Point mutations in a nanobody modelled against a Bacillus cereus group protein

The target is the group-specific protein from the Bacillus cereus group, possibly a single domain of it: MEIEALIVQPKEDVLICNLPCTLEVFEGVLGGNVSLMDLPYGYVLICKENKGKQINKVILKRNIEDTFIVVKKDGETGSVMGVKEEKDLLVDIFSKEHIVEEDFDVLVNVLC

The starting nanobody, numbered sequentially along its chain rather than by an antibody scheme, is: EVQLVESGGGLVQAGGSLRLSCVASGITGRSRFLAWYRQPPGNERDWVATIFITNPAYADSVKGRFTVSRDNAKNTLYLQMNSLEPEDTATYYCWDVQRNIWGQGTLVTVSS

The predicted pose of the binder on its target:
């Protein structure tokens, strides 16, 4: 099963990709074991478990290093799911170098 | 315009090997996220392998038997398939995950 997700590399434009929703693909994209960080509105940041070499973004006052993936979590099952029609708004959010909680508020008018 | 061209399919005995090629041109020659999928006769298209930059990932059913690799100088994605089984019979597709572009496919038939 494929999902639409954001791939955010250091110093690169944000990519929107359809990728297989499996741990092995996430590990392949990240180059290592994964760790999860909850984001506002049910989004999840998937990043490498070990410390990286390069600061990518500052998100909710945390330094996020190296490549990360942004997906959504199903509120009922807790399963990872794809982003949808709001994906262009997410690209705008994750194109910033410093992302605060209020940056996610643009999503309220589209999601809920 | 055709930007991904698969080749190397054919008829092979169980236990044999094949190497598939996918030549990428145009914008797909610059893509860093590529995949192999397969569609068994009468079934849905299934994920086989991905490569992100240099990092491969594999479906459980092919892990240890198949190897994905890329030759950037030739803009060619490879799938080395060893220890082939009749269940590997399918049309194999190259997919540019980043740009959502599919090749036309190459048929692999594994006889028992």

All structures and effects described here come from comparing computed predictions, and none is measured.

Variant 1. P56N gives a predicted interface worse than that of the reference, meaning the best design so far, here the starting nanobody. The mutation replaces a rigid proline in CDR2 with a more flexible, polar residue. Neither sequence is placed on the target with confidence, so contacts cannot explain the difference.

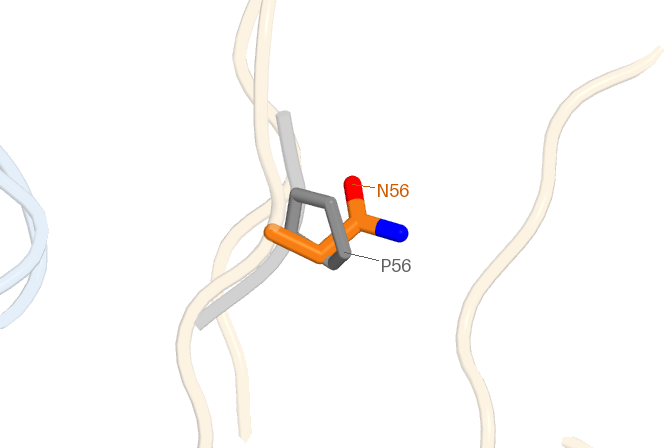
Close-up of P56N, with the old binder laid onto the new pose and no target residue near enough to draw; close-ups show the old side chain in gray, the new one in orange and target residues in blue. Each close-up shows one of several predicted models, with close polar atoms joined by dashes; some don't hold up in repeat predictions, and the text doesn't count them.

Variant 2. The V97Y mutant looks like a step backward in the prediction. A large aromatic ring replaces a compact branched side chain in CDR3. The binding mode is uncertain both before and after, leaving the cause unresolved.

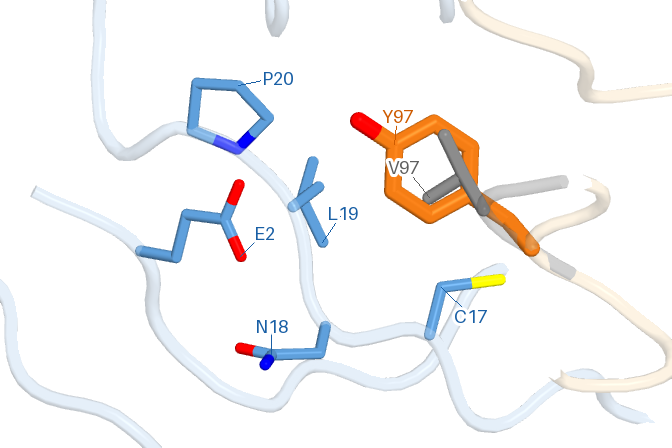
V97Y with target residues E2, C17, N18, L19 and P20.

Variant 3. The N100D form is predicted to grip the target more tightly, and it becomes the reference. The complex now has a defined pose, although D100, in CDR3, makes no consistent contact with the target. Exchanging an amide for a negative charge may act indirectly on the loop, but no direct interaction accounts for the gain.

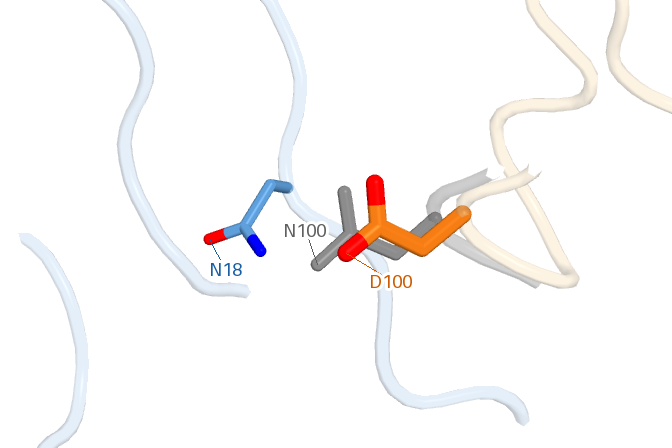
N100D with target residue N18.

Variant 4. Modelled with the target, A57N appears to be a much weaker binder. In the reference, the methyl group of A57 in CDR2 rests against the target's helical residues E24 and V25. With asparagine, the complex has no reliable pose. A close approach to the helix probably leaves little room for a longer, polar side chain.

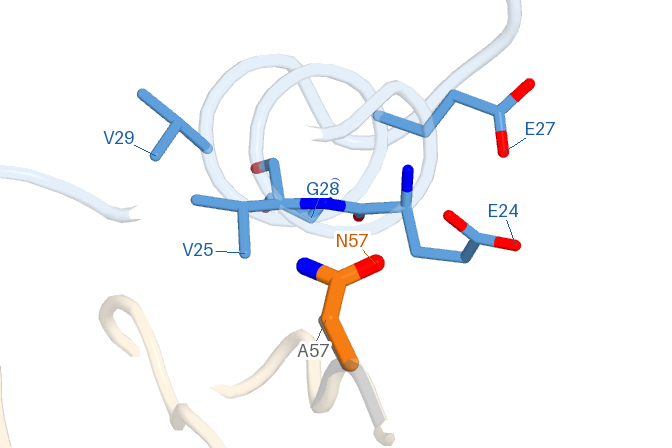
A57N laid onto the earlier design's pose, with target residues E24, V25, E27, G28 and V29.

Variant 5. The F52V substitution sharply reduces predicted affinity. The ring of F52 in CDR2 lies against target I7, Q9 and V29, bridging a strand and a helix. Valine is hydrophobic but probably too short to span this largely nonpolar patch, and the variant cannot be positioned with confidence.

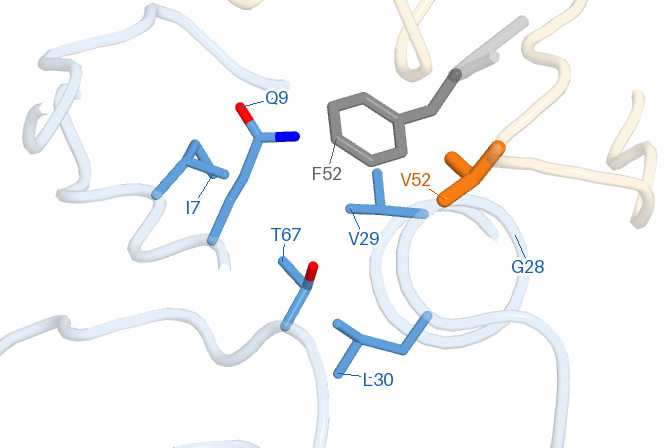
F52V with target residues I7, Q9, G28, V29, L30 and T67.

Variant 6. F33L gives a better predicted interface and is carried forward, making F33L+N100D the reference. In CDR1, F33 touches target I7, C17, L19 and V29, whereas leucine retains only L19. Elsewhere, binder W47 gains contact with target T22, and binder T50 loses contact with target P20. The smaller side chain may let the surfaces settle together more comfortably, despite touching less itself.

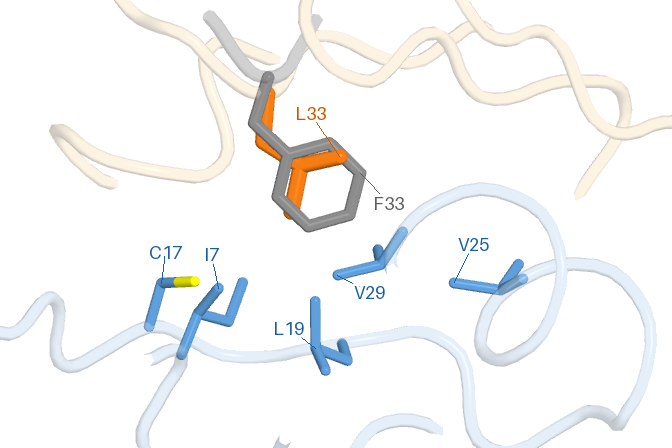
F33L with target residues I7, C17, L19, V25 and V29.

Variant 7. The G29L mutant looks like a large step backward in the model. Binder G29, in CDR1, has no persistent target contact, yet leucine there leaves the pose uncertain. Contacts do not explain this. Glycine permits backbone angles that other residues disfavor, and the loop may depend on that freedom.

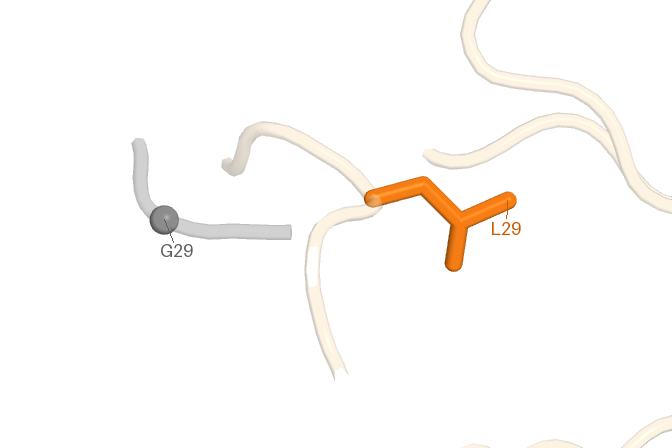
G29L laid onto the earlier design's pose, with no target residue near enough to draw.

Variant 8. The N55D form is expected to hold the target far less tightly. N55 in CDR2 sits against target G28 and hydrogen-bonds to its backbone, while the aspartate variant has no dependable pose. The side chains are similar in size, but aspartate cannot donate a hydrogen bond to a backbone carbonyl. Its charge may also be unwelcome on this acidic target.

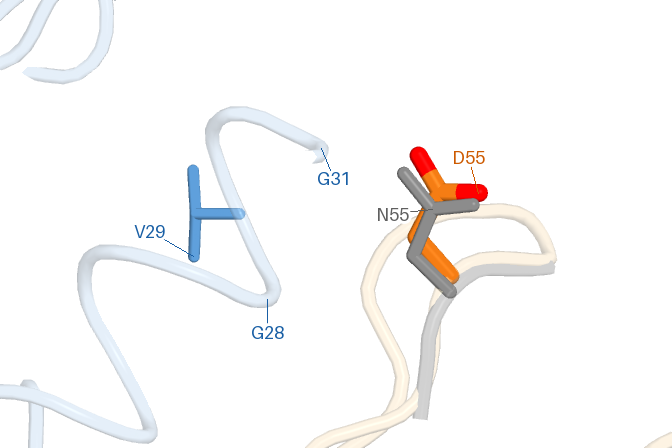
N55D with target residues G28, V29 and G31.

Variant 9. In the computed complex, R32H seems a much weaker binder. R32 in CDR1 hydrogen-bonds to target Q9, lies against Q9 and L15, and forms a salt bridge with E12. Histidine is shorter and mostly uncharged, so it probably cannot reproduce this mix of reach and polar bonding. No well-defined pose remains.

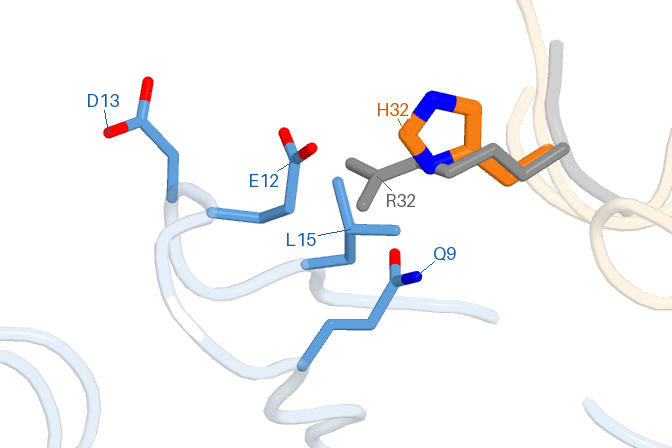
R32H with target residues Q9, E12, D13 and L15.

Variant 10. The V97H substitution is predicted to reduce affinity greatly. Histidine keeps the valine's contact with target C17 and adds a hydrogen bond to the backbone of target N18. Binder L33 also reaches C17, but binder W47 loses target T22. The ring may be too bulky beside this strand, shifting the nanobody at a cost the new bond does not repay.

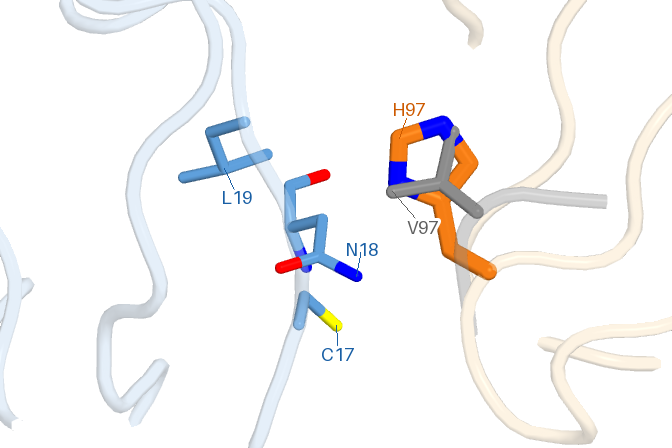
V97H with target residues C17, N18 and L19.

Variant 11. V97A gives a far better predicted interface, and F33L+V97A+N100D becomes the reference. Where valine leans on target C17, alanine lies against N18 and hydrogen-bonds to it through its own backbone, including a backbone-to-backbone bond. Binder L33, W47 and W95 gain contacts with target C17, E24 and P20, respectively. Binder R32 loses its packing against Q9 and its salt bridge with E12. Trimming the side chain plausibly lets CDR3 approach the target strand, consistent with the poorer results for tyrosine and histidine.

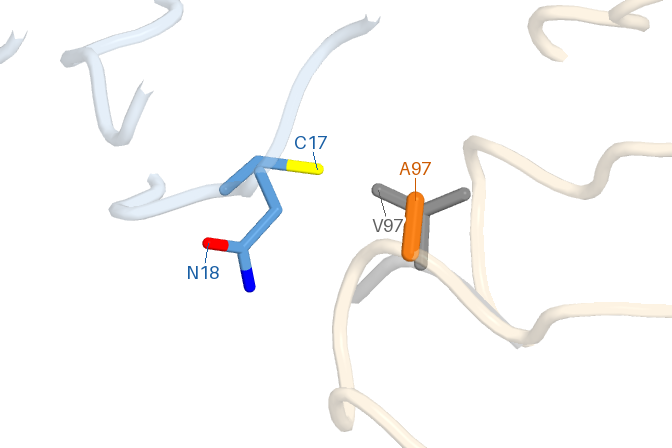
V97A with target residues C17 and N18.

Variant 12. The I53R mutant looks like a setback in the prediction. I53 in CDR2 only grazes target Q9, while arginine hydrogen-bonds to Q9 and forms a salt bridge with target E12. These added contacts do not explain the decline. One possibility is that ordering a long, charged side chain close to binder R32 costs more than the bonds return.

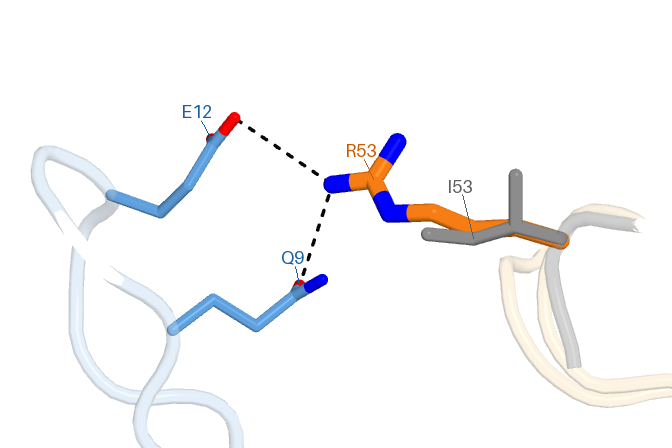
I53R with target residues Q9 and E12.

Variant 13. The A57H form has a much looser predicted grip on the target. The alanine's close fit against target E24 and V25 gives way to an uncertain pose. Histidine and asparagine are both larger and more polar than alanine, so their similar results suggest a tight site suited to a small, nonpolar group.

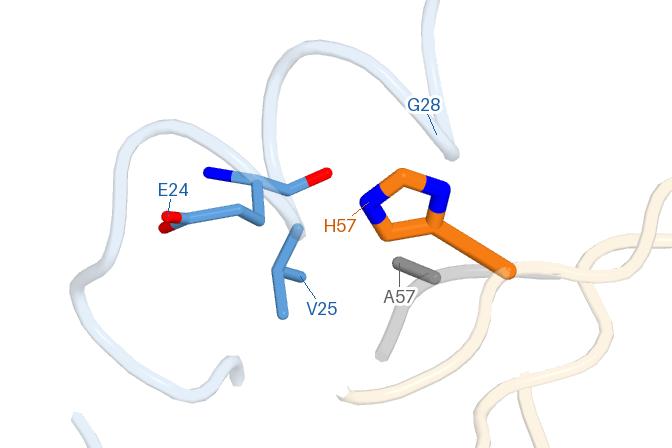
A57H with target residues E24, V25 and G28.

Variant 14. Modelled in the complex, L34N appears to bind far more weakly. Neither residue at this CDR1 position contacts the target consistently, but binder W47 loses target T22 and binder A57 loses target E24. This position usually points into a nanobody's core, so a polar side chain may disturb the support beneath the binding surface.

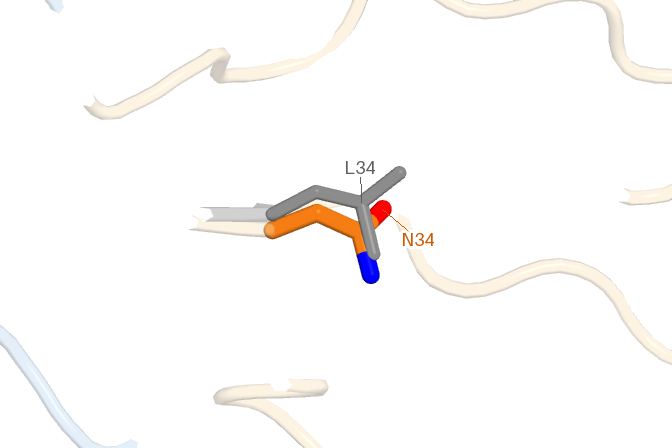
L34N, with no target residue near enough to draw.

Variant 15. The F52I substitution lowers computed affinity by a wide margin. Isoleucine still touches target I7 and Q9 but loses V29, and the nanobody adopts a different pose. Together with F52V, this suggests that hydrophobicity alone is insufficient, and that the long, flat ring is needed to reach both strand and helix.

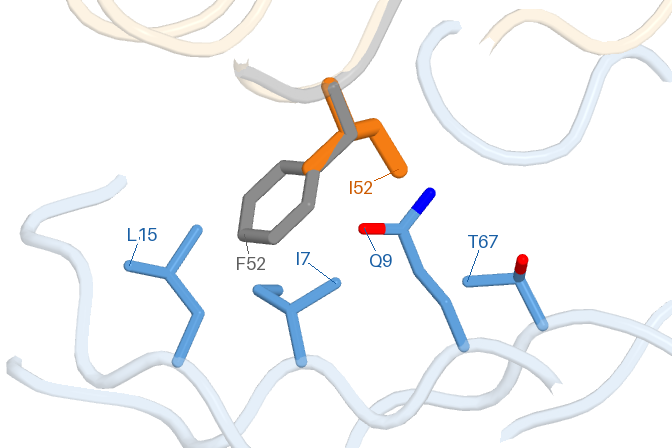
F52I, with the old binder laid onto the new pose and target residues I7, Q9, L15 and T67 drawn.

Variant 16. D100N gives a predicted interface about equal to that of the reference, which keeps D100. Aspartate and asparagine each just brush target N18. The earlier advantage of aspartate therefore seems to depend on the background, and it is no longer evident once L33 and A97 are present.

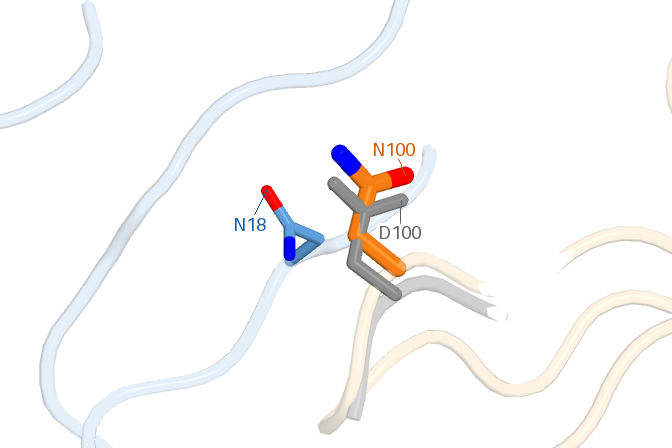
D100N with target residue N18.

Variant 17. The L33N mutant looks like a major step backward in the model. L33 nestles against target C17 and L19, and with asparagine the binding mode becomes uncertain. An amide of similar size is probably a poor partner for these nonpolar side chains, which suggests that the benefit of shrinking F33 depends on retaining hydrophobic character.

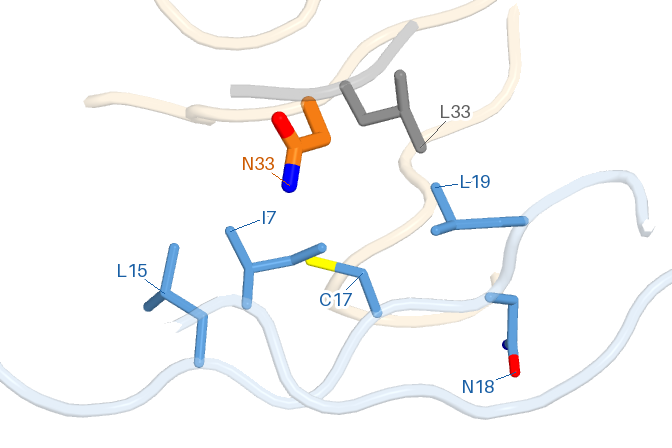
L33N with target residues I7, L15, C17, N18 and L19.

Variant 18. The W95L form is predicted to grip the target much less tightly. W95 in CDR3 covers target E2, N18 and P20, whereas leucine makes no lasting contact. Binder L33 also loses target L19, and binder W47 loses T22 and E24. Binder R32 regains its Q9 packing and E12 salt bridge, without making up the loss. The broad indole ring likely seats the nanobody on this side of the site.

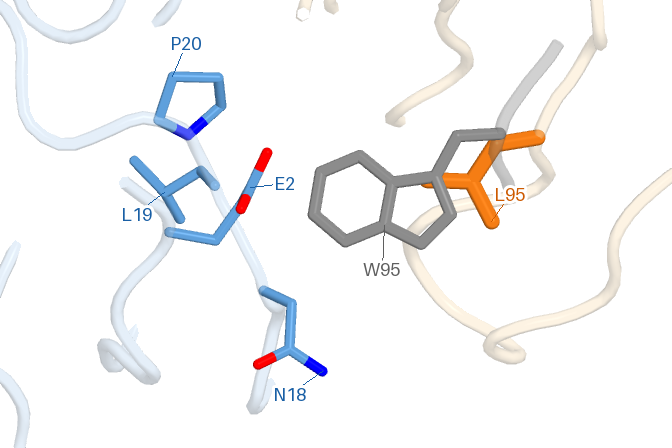
W95L with target residues E2, N18, L19 and P20.

The best design overall is F33L+V97A+N100D, which has a confidently modelled interface and is predicted to bind far better than the starting nanobody. Its sequence is: EVQLVESGGGLVQAGGSLRLSCVASGITGRSRLLAWYRQPPGNERDWVATIFITNPAYADSVKGRFTVSRDNAKNTLYLQMNSLEPEDTATYYCWDAQRDIWGQGTLVTVSS

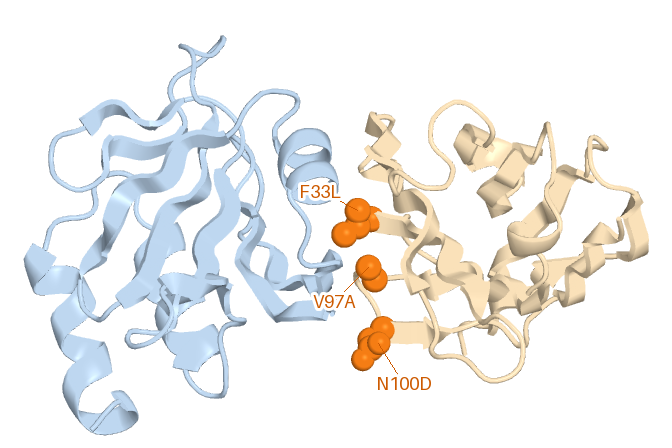
The whole final complex, with the target in pale blue, the binder in pale orange and the side chains that differ from the start as orange spheres.

Against this target, the predictions favor large aromatic anchors combined with small residues where the surfaces come closest. Binder F52 spans target I7, Q9 and V29, and binder W95 covers E2, N18 and P20. Alanine is preferred at binder position 97, where the backbone bonds to target N18, and at position 57, against the helix at E24 and V25. Position 33 favors a medium-sized hydrophobic residue, leucine, against target C17 and L19.

The favored polar contacts are those of binder N55 with the backbone of target G28 and binder R32 with target Q9. Away from the contact surface, the models prefer to keep binder G29 and L34, while position 100 accepts aspartate or asparagine in the final background. Framework residues also take part, although none is tested by mutation: Y37 hydrogen-bonds to target E2 and touches P20, W47 lies across P20, T22, E24 and V25, and D60 sits near the like-charged E24.

The predictions disfavor bulk at binder positions 57 and 97, smaller aliphatic replacements for F52 or W95, asparagine at 33 or 34, histidine at 32 and aspartate at 55. They also give no reason to pursue a salt bridge with target E12 at the expense of overall fit, since the best design lacks one and both variants that acquire one fare worse.